# Side-chain substitutions in a minibinder against a Parcubacteria deaminase

An exposed β-strand poses a chemical problem for a binder. Its backbone offers hydrogen bonds to almost any partner strand, so recognition must also draw on the surrounding mix of charged and nonpolar side chains. Here the strand belongs to a CMP/dCMP-type deaminase domain-containing protein from the Parcubacteria group.

Target sequence: MKKLAKKNTKYKRPSWDEYFLGITNSVGLRATCDKSGNGCVITQDNRIVSTGYTGSLSGLPHCNDVGHNIKLNDCVRTIHAEQNAITQALKFGISLNGATIYCKTTPCSACAKMATSLGIKKIIVEK

The starting design is a 90-residue minibinder that pairs its first strand with the target's C-terminal strand and rests its second helix on the adjoining surface.

Starting sequence: SPNEREFTIEYRTKKGTKAELVIITGKGTARAYYRLLFDGKELIHEANPKDTHEETLEKLKKYATPEAIELAKELRGAYLAYKEFVKEAQ

The two are predicted to dock like this:
């Protein structure tokens, strides 16, 4: 059994926001669009209630299989990660009132409208 | 105010630099302001007129890193987008 060498003598526990942004990066690894793929994590009371990654609509071809369709510097075949995460929560009847969204890009106007209407309190964007 | 609802977009970097846009709505109105954190100091500006953003950044140069300036540009873009959203909701 290998023992990991420790090179740093001081551990700093990540904050909740650092933790969820790290998870957001891992979620993004599943994106179906290799040009602009990202992840999204939604929390309430520091518990993950939904995740999503950039992807095609269920049942449609992925960008990597049929090529990208880029309009206005955005691939129109895919749903943004935040849209997928919000939609997943709604599909399962999960209220997002007071929730926090973690993502990697500025939400579009449609997502911002949806977030405010759903009672989401904060969106955190890591650059 | 208890009759207002607050919605925040916070931008941050991996090094911990933060900037936020706060949108406050209520009674058929909305306003927005942004808050910038430089070396632990908080600076709040109401993002009402478009061109005050650039003037504000100029005055903040002694506290702002290049990273913080890029976040402030993102805040200005987000503010303009949500300003149009607020106008449409009235």
């Amino acid at each position: 059994m290998k023992k990991l060498a420790k090179k740093n003598t001081k551990y700093k526990r990540p904050s909740w926001d650092e933790y969820f942004l790290g998870i957001t990066n891992s979620v993004g690894l599943r994106a179906t669009c290799d040009k602009s793929g990202n992840g999204c994590v939604i929390t309430q009371d520091n518990r993950i209630v939904s995740t999503g990654y950039t992807g095609s609509l269920s049942g449609l071809p992925h960008c990597n299989d049929v090529g990208h369709n880029i309009k206005l510097n955005d691939c129109v075949r895919t749903i943004h990660a935040e849209q997928n995460a919000i939609t997943q929560a709604l599909k399962f009847g999960i209220s997002l009132n007071g929730a926090t969204i973690y993502c990697k890009t500025t939400p579009c106007s449609a997502c911002a409208k949806m977030a405010t209407s759903l009672g989401i309190k904060k969106i955190i964007v890591e650059k | 105010s208890p009759n207002e609802r607050e919605f925040t977009i916070e931008y941050r970097t991996k090094k911990g630099t933060k900037a936020e846009l706060v949108i406050i709505t209520g009674k058929g109105t909305a306003r927005a302001y942004y808050r910038l954190l430089f070396d632990g100091k908080e600076l709040i500006h109401e993002a009402n007129p478009k061109d005050t953003h650039e003037e504000t950044l100029e005055k903040l140069k002694k506290y702002a890193t290049p990273e913080a300036i890029e976040l402030a540009k993102e805040l200005r873009g987000a503010y303009l987008a949500y300003k149009e959203f607020v106008k449409e909701a009235q």

All structures, and the effect of every sequence change, come from computation rather than measurement. Each variant is built on and compared with the baseline, the best design up to that point. Substitutions are always in the binder, and target residues are identified as such.

## 1. F7A + K14A

F7, in the first strand, packs against target I120 and I123, while the loop residue K14 only grazes target K104, E126 and K127. With alanine at both positions, the predicted effect is negative. A7 touches target T116 but neither isoleucine. Lost nonpolar packing is the likelier cause, although the two substitutions are not separated.

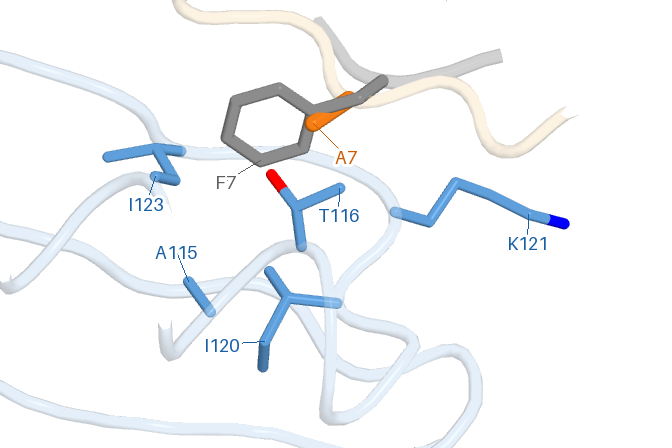
F7A near target T116, I120 and I123, with the old side chain in gray, the new one in orange and target residues in blue. Here and below, any dashes link polar atoms that lie close in one sampled model; a bond that most other predictions lack is treated as absent in the text.

## 2. E10W + E74Q

E10 forms a salt bridge with target K122 and backbone hydrogen bonds with target I123 and V125. E74, in the second helix, pairs with target K127. The predicted effect is strongly negative, and the binder can no longer be placed reliably. Removing both salt bridges or crowding the strand with tryptophan could be responsible.

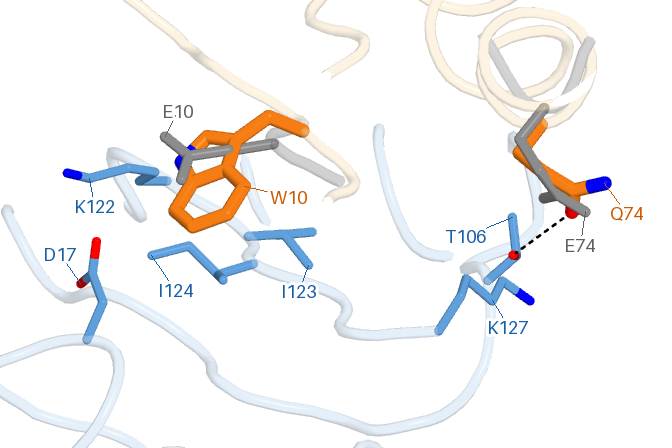
E10W + E74Q, shown with target D17, K122 and K127.

## 3. F7D

Aspartate replaces the ring that lies against target I120 and I123. This single change has a strongly negative predicted effect and leaves the binding geometry uncertain. A carboxylate is costly to remove from water, and a nonpolar patch probably offers it little in return.

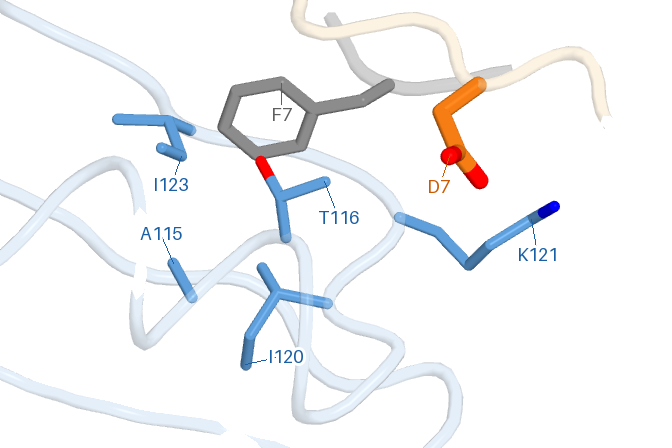
F7D beside target A115, I120 and I123.

## 4. R12W

R12, in the first strand, forms a salt bridge with target D17 and contacts target L21 and I124. The predicted effect of tryptophan is neutral, so the baseline stays. W12 lies against the same residues and keeps the backbone bonds to target V125 and K127. The salt bridge appears replaceable by nonpolar contact.

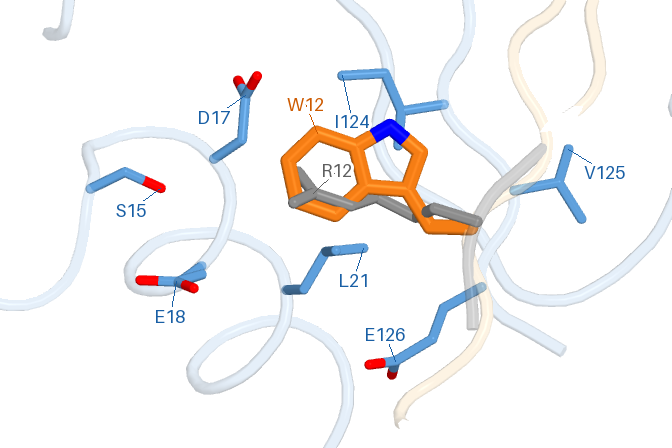
R12W among target D17, L21 and I124.

## 5. R12I + L57I

Isoleucine replaces both R12, the partner of target D17, and L57, a first-helix residue with no consistent target contact. The predicted effect is positive, and this variant becomes the baseline.

I12 keeps the backbone pairing and rests against target D17 and I124, while I57 stays out of the interface. In the second strand, K18 and E20 gain salt bridges to target D17 and K122, respectively. A β-branched residue may suit the strand at position 12, but a contribution from L57I cannot be excluded.

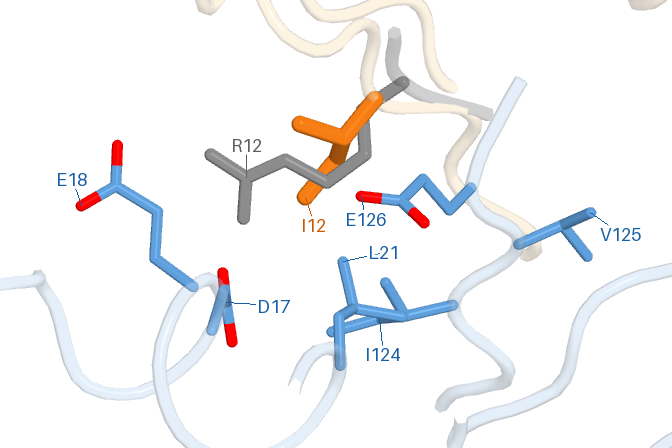
R12I with target D17, L21, I124 and E126.

## 6. R5L + Y82L

In the new baseline, first-strand R5 hydrogen-bonds to the backbone of target T116. Y82, in the second helix, bonds to the backbone of target P107 and touches target A112. Together the leucines give a strongly negative predicted effect. L5 has no lasting target contact, and L82 only brushes target A112. Leucine side chains cannot supply either hydrogen bond, which plausibly explains the decline.

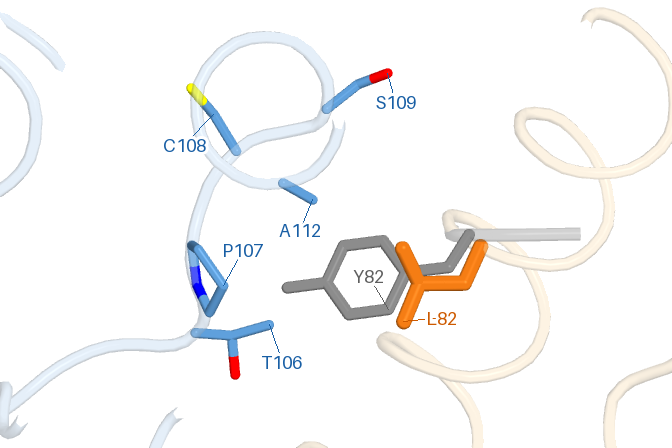
Y82L next to target P107, S109 and A112.

## 7. L71F + A81G

Both positions lie in the second helix, where L71 leans on target K127 and A81 lightly touches target S109. Here the predicted effect is negative. F71 loses contact with target K127, although G81 gains a backbone hydrogen bond to target S109. Either the lost packing or glycine's low helix propensity may outweigh that gain.

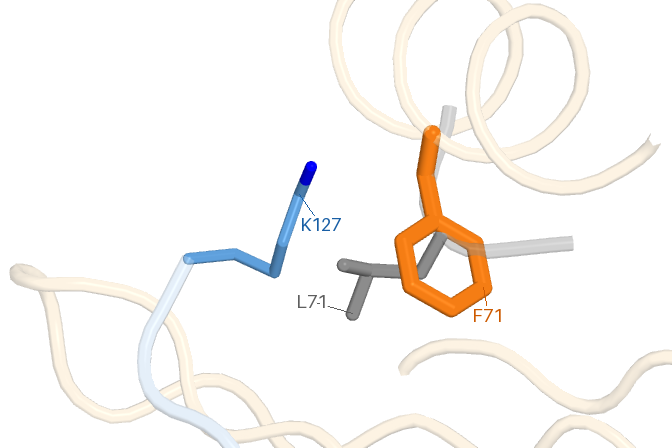
L71F and target K127.

## 8. E6R + K18D

These substitutions reverse the charges of E6, which scarcely reaches target K121, and K18, which pairs with target D17. The pair has a negative predicted effect. R6 remains marginal, D18 makes no stable target contact, and the bridge from E20 to target K122 also disappears. Each new charge matches that of the old residue's target neighbor, so repulsion may contribute.

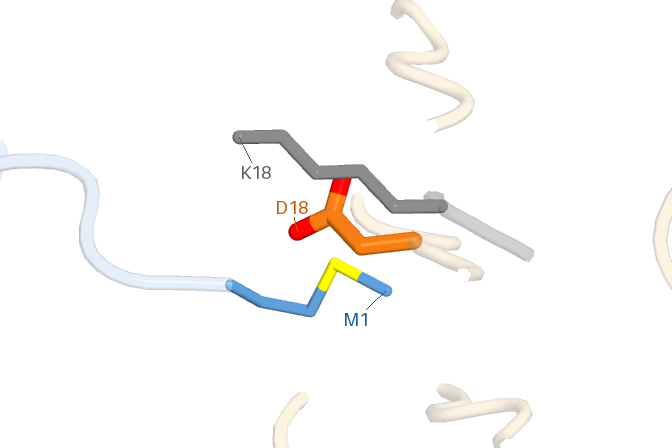
K18D with target M1, the old binder superimposed on the new pose.

## 9. E10N + E20D

E10 and E20 both form salt bridges with target K122. Shortening both and neutralizing the first gives a negative predicted effect. Both bridges vanish, and although N10 keeps its backbone bonds, T8 loses its own to target K121 and I123. Charge pairing may help hold this stretch of the strands together.

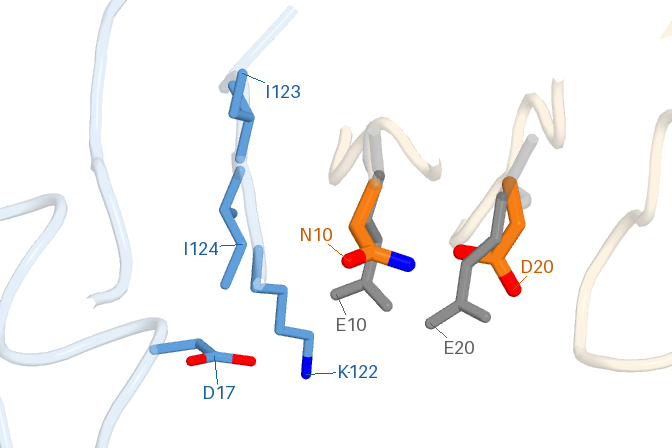
E10N + E20D near target K122, I123 and I124.

## 10. E6A + E10D

Alanine replaces E6, at the fringe of target K121, and aspartate shortens E10, a partner of target K122. The predicted effect is negligible, and neither change is carried forward. D10 retains the salt bridge and backbone bonds and touches target I124. Alongside variant 9, this suggests that charge matters more than length at position 10, though neither variant changes it alone.

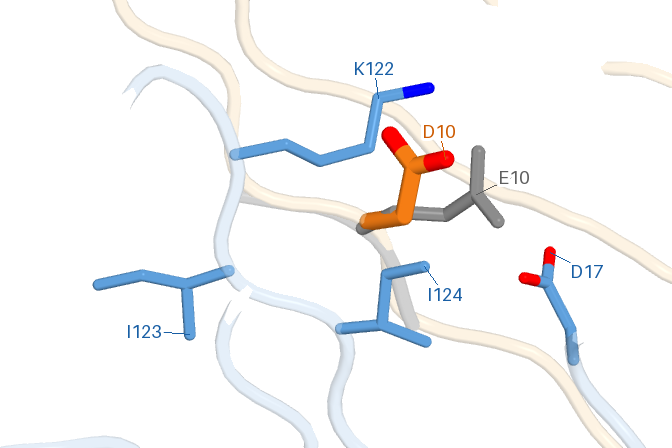
E10D with target D17, K122 and I124.

## 11. R5Y

Tyrosine takes the place of the arginine that bonds to the backbone of target T116. Its predicted effect is strongly negative. Y5 finds no consistent partner, and the contacts of E20 with target K122 and F85 with target A112 are lost. As with leucine in variant 6, the replacement seems unable to match arginine's flexible reach to the target backbone.

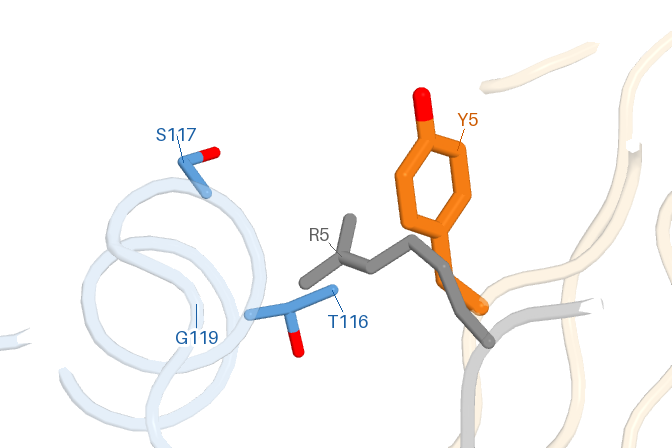
R5Y beside target T116, S117 and G119.

## 12. I9V

I9, in the middle of the first strand, makes only glancing contact with target T106 and I123. Trimming it to valine is neutral in predicted effect, and I9 is retained. V9 still skims target I123, so the deleted carbon apparently contributes little.

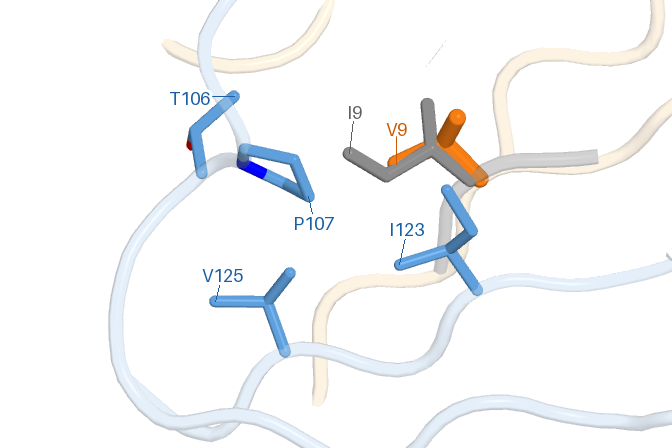
I9V among target T106, P107, I123 and V125.

## 13. F7H + E20Q

In this baseline, F7 sits against target T116 and I123, and E20 pairs with target K122. A strongly negative predicted effect follows. H7 contacts target T116 and G119 and bonds to the backbone of target I120, but leaves target I123. Q20 loses the salt bridge. The result fits a nonpolar preference at position 7, with the share due to E20Q unresolved.

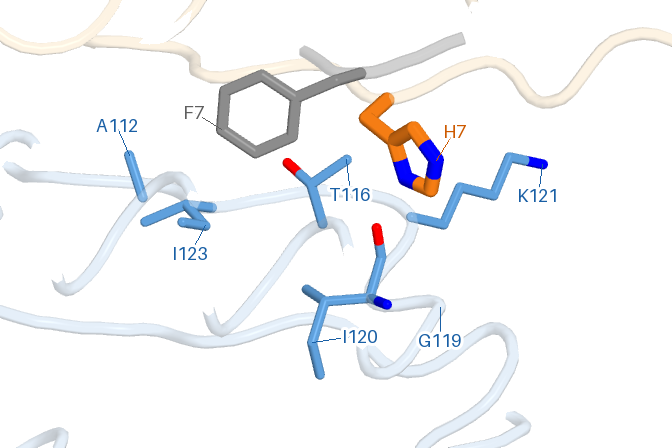
F7H with target T116, G119, I120 and I123.

## 14. I9L

Leucine replaces I9, which is in loose contact with target T106 and I123, changing shape without changing size. The predicted effect is positive, and L9 joins the baseline. It packs against target I123, while E10 gains contact with target I124. Branching farther from the backbone probably fills space that isoleucine and valine reach poorly.

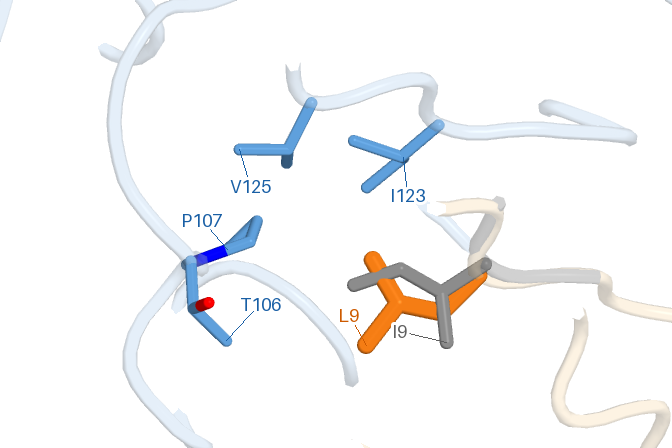
I9L near target P107, I123 and V125.

## 15. Y11V

Y11, in the first strand, hydrogen-bonds to target T106 and lies against target V125 and K127. Valine has a positive predicted effect and is carried into the baseline.

V11 keeps only the contact with target K127. Elsewhere, R5 gains a bond to the backbone of target S117 and F7 gains packing against target A115 and T116, while the K18 and E20 salt bridges and the Y82 hydrogen bond are lost. A smaller, strand-favoring residue may let the binder settle better, but these mixed changes do not clearly explain the gain.

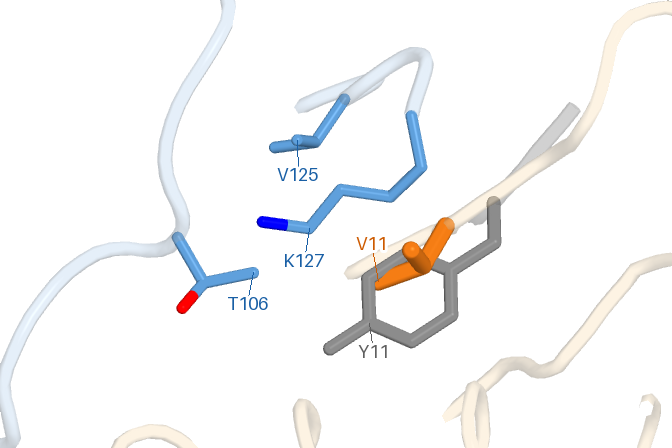
Y11V with target T106, V125 and K127.

## 16. I12R

Arginine returns in place of I12, which now contacts target E126 and pairs with the backbone of target V125 and K127. The predicted effect is strongly negative.

R12 keeps those contacts and reaches target L21, but does not recover its salt bridge with target D17. Along the strand, R5, F7 and L9 lose contacts with target S117, A115 and P107, respectively, and K14 approaches the like-charged target K104. Arginine seems to disturb how the strand sits. Because I57 is unchanged, the comparison isolates a preference for isoleucine over arginine in this background.

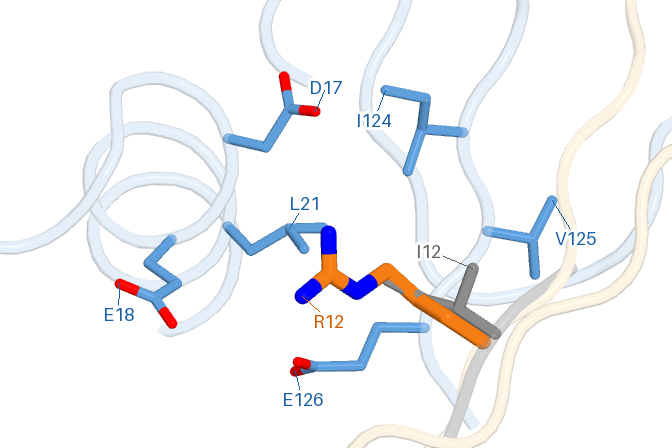
I12R among target D17, L21 and E126.

## The final design and what the target favors

The best design is variant 15, which carries I9L + Y11V + R12I + L57I. It ranks far above the start, and its interface is predicted with confidence, although actual binding is untested.

Final sequence: SPNEREFTLEVITKKGTKAELVIITGKGTARAYYRLLFDGKELIHEANPKDTHEETIEKLKKYATPEAIELAKELRGAYLAYKEFVKEAQ

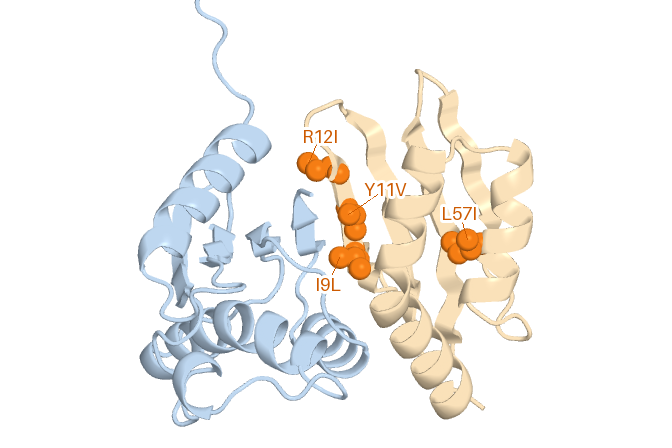
The final complex, with the target in pale blue, the binder in pale orange and side chains that differ from the start as orange spheres.

The predictions favor a binder strand whose backbone, at positions 8, 10 and 12, pairs with target K121, I123, V125 and K127. Along it, they favor phenylalanine at 7 against target A115, T116, I120 and I123, leucine at 9 against target P107 and I123, and compact β-branched residues at 11 and 12.

Polar contacts complete this arrangement. Arginine at 5 reaches the target backbone near T116 and S117, and an acid at 10 pairs with target K122. From the second helix, L71 and E74 engage target K127, while A81, E84, F85 and E88 gather around target K113, although none of these helix positions is tested alone.

The predictions disfavor small or polar residues at 7, replacement of R5, and arginine at 12 in the final strand. On the weaker evidence of paired substitutions, they also argue against removing the acids that face target lysines, placing like charges opposite the target's, and disturbing the second helix's packing.